# Designing a nanobody against a Bacteroidota general stress protein

The surface this nanobody covers on its target, a general stress protein from Bacteroidota, spans a threonine- and serine-containing loop, the acidic helix that follows it, and a neighboring patch of strand and loop with tyrosine, methionine and proline side chains. The binder's CDR2 lies mainly along the first loop and the helix, while CDR3 covers the patch.

Target sequence: MKEEQNQDVSKLVDLVKDVRSCMLITIEKYTDILAGRPMGISKIEEDGTMWFFTKTTSQKVDEIEQNSQISLAIMSESKNIYLMINGTADLSYDYGKMKELWNPAMKAWFPEGLEDPDMMLIKVTPSEARYWDSSASKMIVALNMVKAIVTGKEYNEGTHGKIRL

Starting nanobody: QVQLVETGGGLVQPGGSLRLSCTASGYSLTDYVSNWVRQAPGKGLEWLSGILRGGKTTYYVDSVKGRFTISRDNAKNTLYLQMNSLQPDDTAVYFCARGKGFGEFLLGIDYWGQGTQVTVSS

Predicted complex (target, then binder):
């Protein structure tokens, strides 16, 4: 049980580790319409936690504050990776973590460096992920961490699956 | 005209509580990050806490975590700081401040209130 969950998380981490960007998808305030924008993944932890830098003044921060449910869409045609991740986002202001994740290229977005008042982090905790393995014409569930409502039965719909966390 | 007016300061005994208010006019608190900052006698400014535009995400300096709570009432356009377990070294002038983000390094703050005195003394 615990080892199987760790293998599922390790699979998610492996799929993400070479990806430089994703679409981060939020729910717009007041409309429930999905909004997306490209974002770079600053780090993925061994437990699947993902970190993003963001601007405090951005619309996505307001959206996450209203509704922490988010999705990440990842596509790499060159690596045949097609990945959808659902989870929750927490807004984080933590100077120590920002310092850990900082790299000099970030000056393009944050001219004042680590003390830039517009700097903030998004911490994403994944709960479900699906990927497609087009090399075998199969869709594979790598992770599903929310299972109480979705039955744990073997799912025989063929080409896709859910990632359990 | 942007204005921030703090009220609720006063004299309190050690271990006591106060609630500070900051009423904003000329803009909506929901459009900016709001901060509380204090200045103890003979000392520099110390950022204490901030709250994001949506009103749900808050952050605190370690010295006040668990004792102070930032909140706001959008209908009254008023920011609050609930201060509990006050000690003599909490004696200071307390300011509300509007900013681009959290004002931990005192950058990106464009408007300050006049301040309200809090004195913690026997």
């Amino acid at each position: 049980m615990k080892e199987e969950q760790n293998q599922d998380v390790s699979k998610l981490v492996d799929l993400v580790k070479d990806v430089r960007s994703c679409m981060l998808i939020t729910i717009e305030k007041y409309t429930d319409i999905l909004a997306g924008r490209p974002m770079g993944i600053s780090k993925i932890e061994e437990d699947g936690t993902m970190w993003f830098f963001t601007k405090t003044t951005s619309q996505k921060v307001d959206e996450i504050e209203q509704n922490s449910q988010i999705s990440l869409a990842i596509m790499s045609e060159s690596k045949n990776i097609y990945l959808m991740i659902n989870g929750t986002a927490d807004l984080s202001y933590d100077y120590g973590k920002m310092k850990e994740l900082w790299n000099p290229a970030m000056k393009a977005w944050f001219p004042e460096g680590l003390e830039d008042p517009d700097m903030m982090l998004i911490k994403v905790t994944p709960s479900e992920a699906r990927y497609w393995d087009s090399s075998a014409s199969k869709m594979i569930v790598a992770l599903n961490m929310v299972k109480a409502i979705v039955t744990g039965k073997e799912y025989n719909e063929g080409t896709h699956g859910k990632i359990r966390l | 005209q942007v204005q921030l007016v703090e009220t609720g300061g006063g004299l309190v005994q050690p271990g006591g509580s106060l609630r500070l208010s900051c009423t904003a006019s000329g803009y909506s608190l929901t459009d900016y990050v709001s901060n509380w900052v204090r200045q103890a006698p003979g000392k520099g400014l110390e950022w204490l806490s901030g709250i994001l535009r949506g009103g749900k995400t808050t952050y605190y300096v370690d010295s006040v975590k668990g004792r102070f709570t930032i909140s706001r009432d959008n209908a009254k356009n008023t920011l609050y700081l609930q201060m509990n377990s006050l000690q003599p070294d909490d004696t200071a002038v307390y300011f509300c401040a509007r900013g681009k983000g959290f004002g931990e390094f005192l950058l990106g703050i464009d408007y300050w209130g006049q301040g309200t005195q809090v004195t913690v003394s026997s």

Numbering is sequential along each chain and follows no antibody scheme. All structures and outcomes here are computed predictions for the interface, not measurements. Each mutant makes one change to the template, meaning the best design so far.

## Around the target's Tyr93 and Met120

The binder bearing Phe102 to Ile, in CDR3, is predicted to stick to the target better than the starting design. Phe102 rests against the target's Tyr93 and Met120, whereas Ile keeps only Tyr93. Elsewhere, binder Leu52 gains contact with target Leu91, and binder Tyr59 loses its hydrogen bond to the Tyr93 backbone. The smaller side chain may let its neighbors settle differently, but the contacts do not clearly explain the gain. Ile102 joins the template.

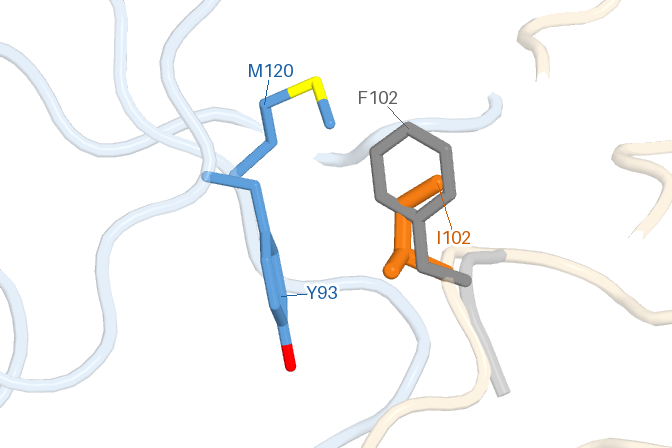
Binder Phe102 to Ile beside target Tyr93 and Met120, with the old side chain gray, the new one orange and target residues blue. Throughout, dashed lines are the polar contacts of just the one model drawn; the discussion ignores those that don't recur across predictions.

Within CDR2, changing Leu52 to Phe decreases predicted affinity. Leu touches the target's Leu91 and Met120, and the ring adds Val61, Glu65 and Tyr93. Binder Lys56 also gains a hydrogen bond to the backbone of target Gln66, but binder Arg53 loses its hold on target Thr57 and Ser58. Extra bulk here may cost more next door than it contributes, and Leu52 stays.

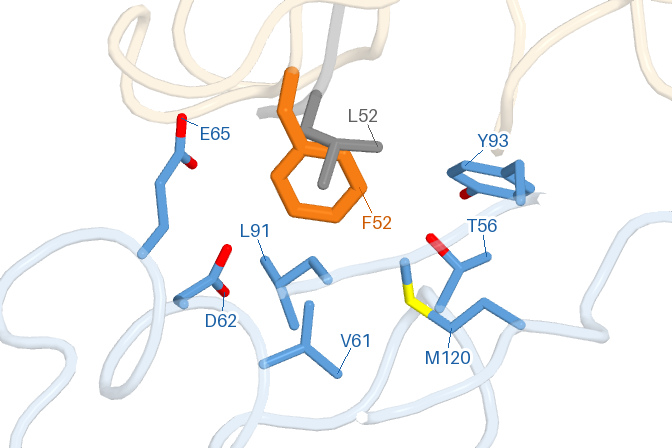
Binder Leu52 to Phe, with target residues including Val61, Glu65, Leu91, Tyr93 and Met120.

## The target's Thr56 loop and adjoining helix

In the model, Val33 to Ile in CDR1 appears about neutral for binding. Either side chain only grazes the target's Thr56. The backbone of binder Lys100 gains a hydrogen bond to that threonine, while binder Arg53 loses hydrogen bonds to the same loop and binder Tyr59 loses contact with target Ser92. These shifts may cancel out. The template keeps Val33.

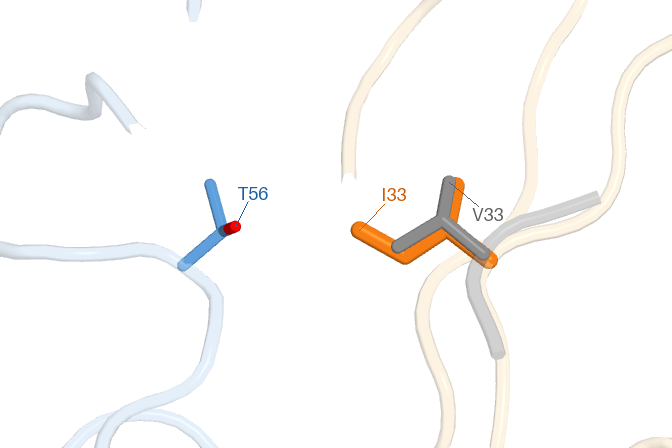
Binder Val33 to Ile near target Thr56.

The mutant bearing Arg53 to Lys, in CDR2, is expected to engage the target less tightly than the template does. Arg forms a salt bridge with the target's Asp62, lies against Thr57, and hydrogen-bonds to the backbone of Thr57 and Ser58. Lys retains only the salt bridge. Charge alone therefore seems insufficient: arginine's broad guanidinium group can serve an acid and backbone carbonyls together, which is harder for lysine's compact amine. Arg53 stays.

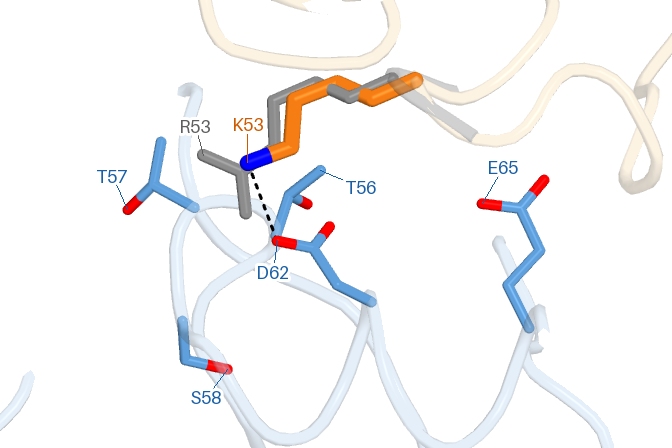
Binder Arg53 to Lys with target Thr56, Thr57, Ser58, Asp62 and Glu65.

If the binder's Gly55 changes to Arg, the complex is predicted to form far less readily. This CDR2 glycine hydrogen-bonds through its backbone to the target's Glu65. The mutant cannot be placed reliably, so its contacts are unknown. The turn may need glycine's backbone freedom, or may lack room for a long side chain, and the change is dropped.

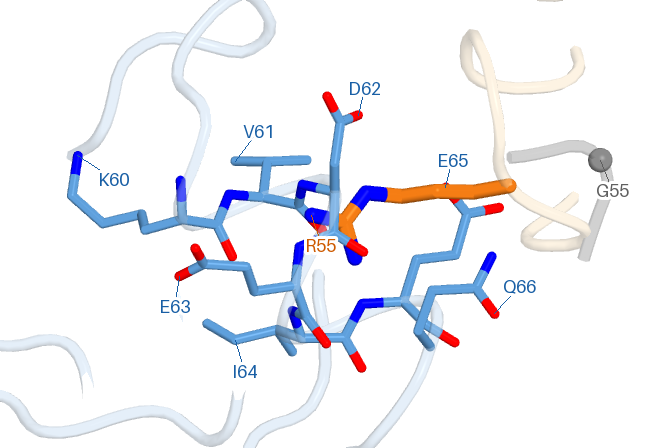
Binder Gly55 to Arg, overlaid on the template's pose, beside target Lys60 through Gln66.

## CDR3 near the target's Pro117 and Tyr93

Taken on its own, Gly108 to Met in CDR3 appears to strongly disfavor binding in the model. Gly108 only brushes the target's Pro117, and the mutant yields no dependable bound structure. A residue with little contact can still matter, perhaps by shaping its loop. The template is unchanged.

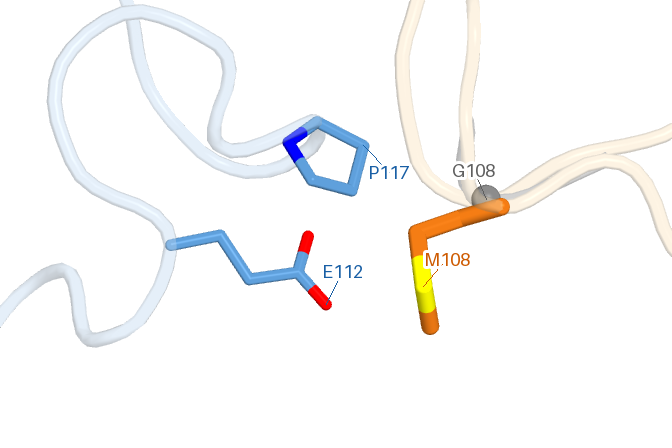
Binder Gly108 to Met, overlaid on the template's pose, with target Glu112 and Pro117.

With Glu104 changed to Gln, also in CDR3, the binder is predicted to stick better than the template. Glu hydrogen-bonds to the target's Tyr93 and presses against it, while Gln hardly reaches it, so direct contacts do not explain the improvement. Electrostatics might: the target's Glu112, Glu115 and Asp118 lie in the region CDR3 covers, and removing a negative charge could ease repulsion. Gln104 is carried forward with Ile102.

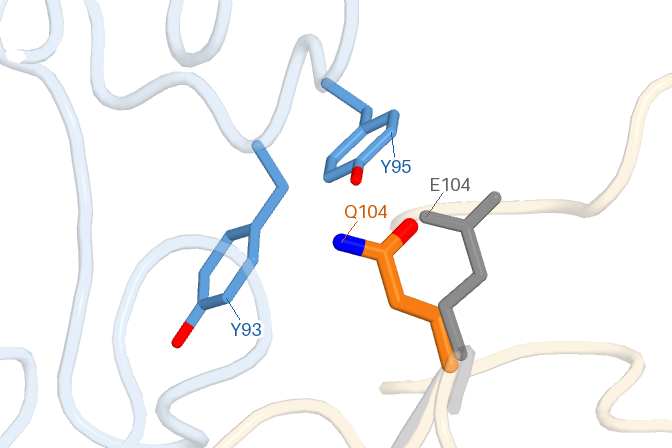
Binder Glu104 to Gln with target Tyr93 and Tyr95.

## The target's Thr56 and Pro117 loops

Changing the binder's Arg53 to Ser sharply decreases its computed affinity. In this template, Arg links the target's Asp62 to the Thr56 backbone and leans on Thr57. The mutant has no trustworthy docked arrangement, but a short, uncharged serine presumably cannot span those partners. Arg53 is retained.

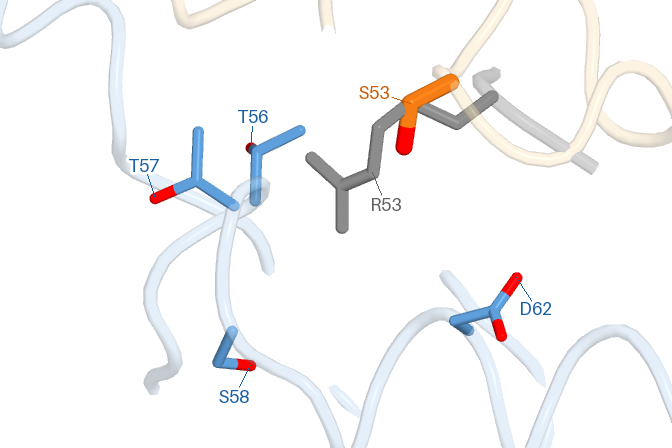
Binder Arg53 to Ser with target Thr56, Thr57, Ser58 and Asp62.

Modelled again, now on the template containing Gln104, Gly108 to Met appears to compromise binding severely. This time Met is seen lying against the target's Pro117, which glycine only skims. The added hydrophobic contact apparently does not repay the cost of fitting a side chain here, and Met is again discarded.

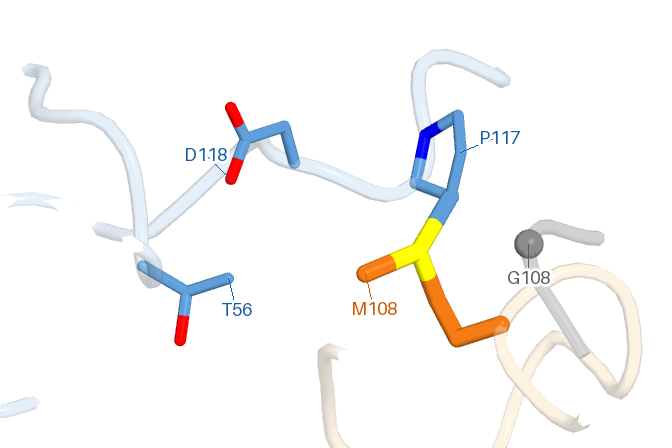
Binder Gly108 to Met with target Thr56, Pro117 and Asp118.

The binder bearing Gly108 to Ser is predicted to engage the target less tightly than the template does. Ser also makes fuller contact with target Pro117, and binder Leu52 picks up target Glu65. Since a small polar residue hurts and a large hydrophobic one hurts more, limited space or loop geometry is a likelier cause than polarity. Gly108 stays.

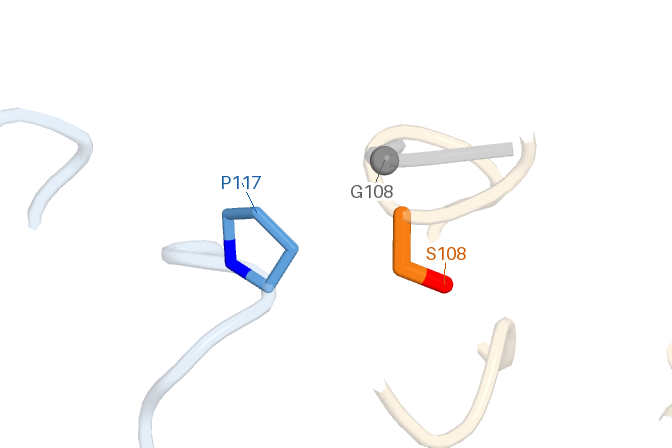
Binder Gly108 to Ser beside target Pro117.

If Gly101 in CDR3 becomes Leu, the complex is expected to form much less readily. The glycine sits just within reach of the target's Thr56, Tyr93 and Pro117, and no convincing placement emerges for the mutant. What looks like a gap to fill may be too tight for Leu, or the loop may need glycine to bend. The template keeps Gly101.

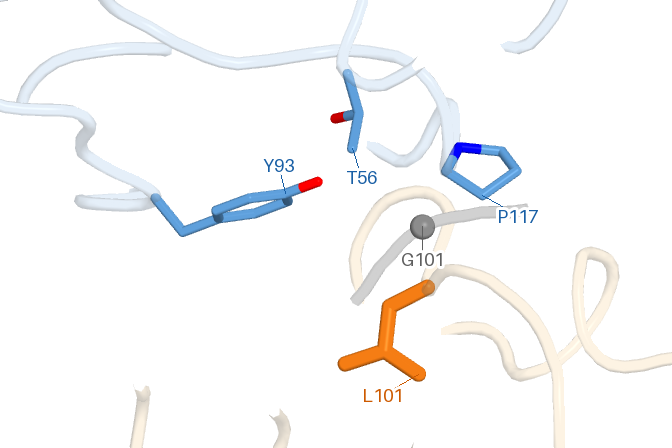
Binder Gly101 to Leu, overlaid on the template's pose, among target Thr56, Tyr93 and Pro117.

## CDR2 along the acidic helix

By itself, Gly54 to His appears roughly neutral for predicted binding. His preserves the backbone hydrogen bond to the target's Glu65, adds a hydrogen bond to Asp62, and settles against Asp62, Glu65 and Gln66. Binder Leu52 also gains contact with Glu65, but binder Thr57 loses its side-chain hydrogen bond to it, which may offset the gains. There is room for a ring here without evident benefit, so Gly54 remains.

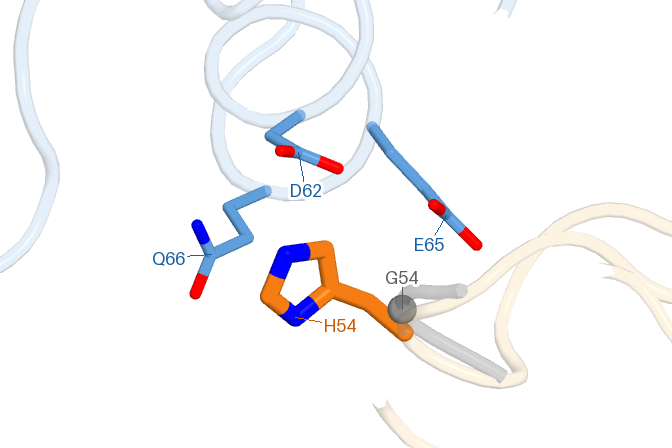
Binder Gly54 to His with target Asp62, Glu65 and Gln66.

With its own Thr57 changed to Asp, the binder is predicted to stick far worse than the template. This threonine nestles against the target's Glu65 and hydrogen-bonds to it through both backbone and side chain. The mutant's position is too uncertain to read, but replacing a hydroxyl donor with a carboxylate probably turns attraction to Glu65 into repulsion. The threonine stays.

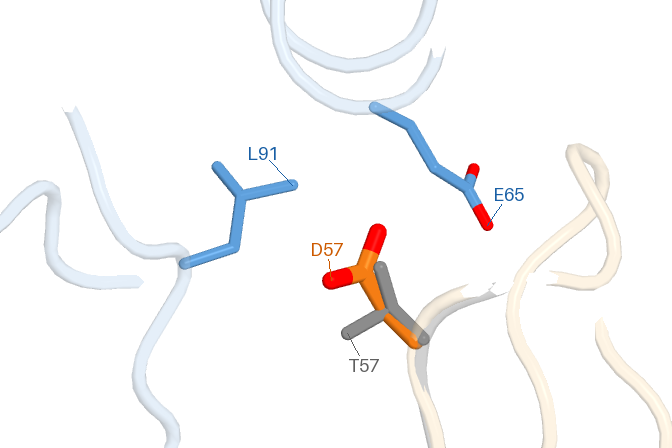
Binder Thr57 to Asp, overlaid on the template's pose, with target Glu65 and Leu91.

Within the binder, the Leu52 to Thr change greatly lowers predicted affinity. Leu contacts the target's Met120 in this template, and the mutant gives no reliable complex. Thr is shorter and more polar, so it may leave that hydrophobic spot unfilled. Together with the Phe result, this suggests a preference for a medium-sized nonpolar side chain. Leu52 is kept.

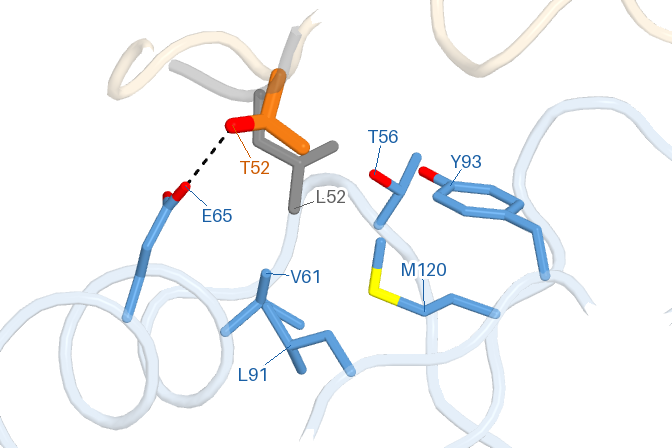
Binder Leu52 to Thr, with target residues including Val61, Glu65, Leu91, Tyr93 and Met120.

In the prediction, Arg53 to Tyr appears to compromise binding badly. The template's Arg holds the target's Thr56, Thr57 and Asp62, whereas the mutant finds no well-defined position. Tyr is large and can donate a hydrogen bond, but its rigid, neutral side chain cannot replace the salt bridge, a likely reason for the loss. Arg53 remains.

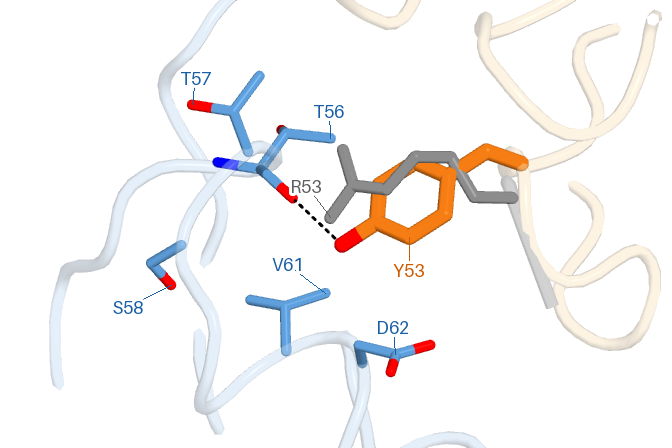
Binder Arg53 to Tyr with target Thr56, Thr57, Ser58, Val61 and Asp62.

## Beside the target's Tyr93 and Asp62

The binder bearing Gln104 to Arg is predicted to engage the target more tightly than the template does. Arg lies against the target's Tyr93, which Gln scarcely meets, and binder Leu107 gains contact with target Glu112. The progression from Glu to Gln to Arg fits the idea that this acidic region favors a more positive CDR3, although no salt bridge appears for Arg104. The added packing may help too. Arg104 enters the template.

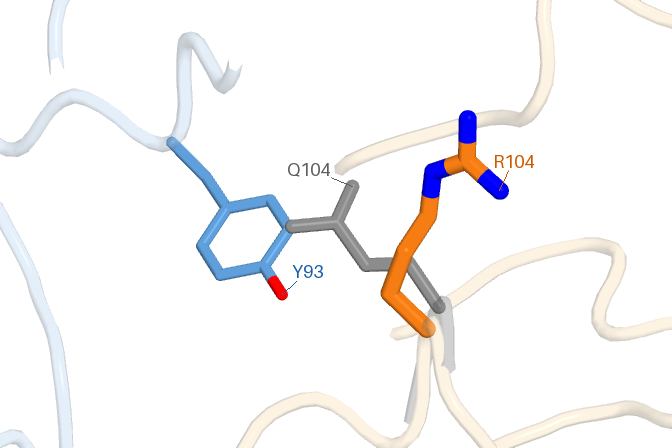
Binder Gln104 to Arg beside target Tyr93.

If the binder's Arg53 changes to Ile, the modelled complex forms far less readily. Here Arg hydrogen-bonds to the target backbone at Thr56 and Ser58, touches Thr57 and pairs with Asp62. The mutant cannot be positioned with confidence, plausibly because a hydrocarbon side chain supplies none of those polar interactions. The change is not kept.

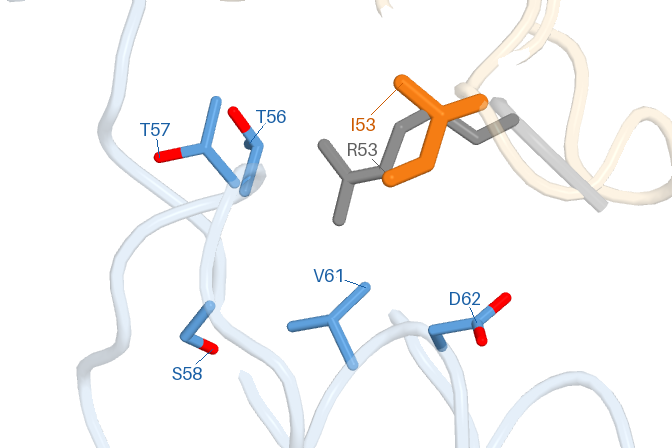
Binder Arg53 to Ile with target Thr56, Thr57, Ser58, Val61 and Asp62.

## The whole interface

The best design overall carries Phe102 to Ile and Glu104 to Arg, the latter reached through Gln. It is predicted to bind far better than the starting nanobody, and its interface is modelled with confidence.

Final nanobody: QVQLVETGGGLVQPGGSLRLSCTASGYSLTDYVSNWVRQAPGKGLEWLSGILRGGKTTYYVDSVKGRFTISRDNAKNTLYLQMNSLQPDDTAVYFCARGKGIGRFLLGIDYWGQGTQVTVSS

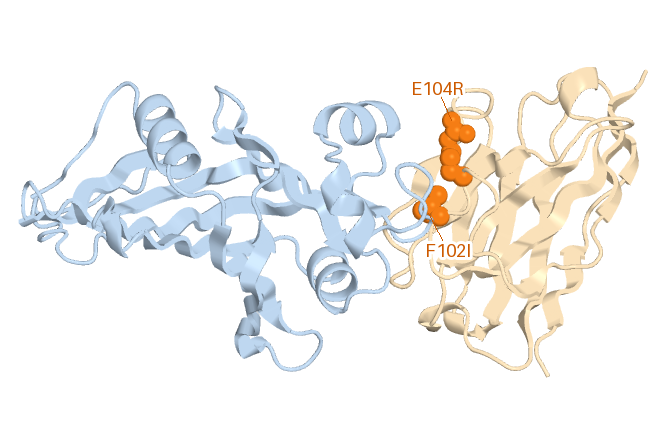
The final complex, with the target pale blue, the binder pale orange and side chains that differ from the start as orange spheres.

Against this target, the predictions favor a CDR2 that donates hydrogen bonds to the acidic helix. Binder position 53 wants Arg, which ties the target's Asp62 to the preceding loop; Lys falls short, and Ser, Tyr and Ile fall much further. The backbone of binder residues 54 to 57, helped by the Thr57 hydroxyl, holds the target's Glu65, so avoid Asp at 57. At position 52, Leu suits the surface around target Met120 better than Phe or Thr.

In CDR3, the predictions favor Ile102 and a positive Arg104, which join CDR2's Tyr59 around the target's Tyr93. Binder Phe105 and Leu107 cover the region of target Tyr95, Glu115 and Pro117, though no mutant tests them. Finally, keep the binder's glycines at 55, 101 and 108, where every replacement tried lowers predicted binding, and avoid adding bulk just to gain contacts.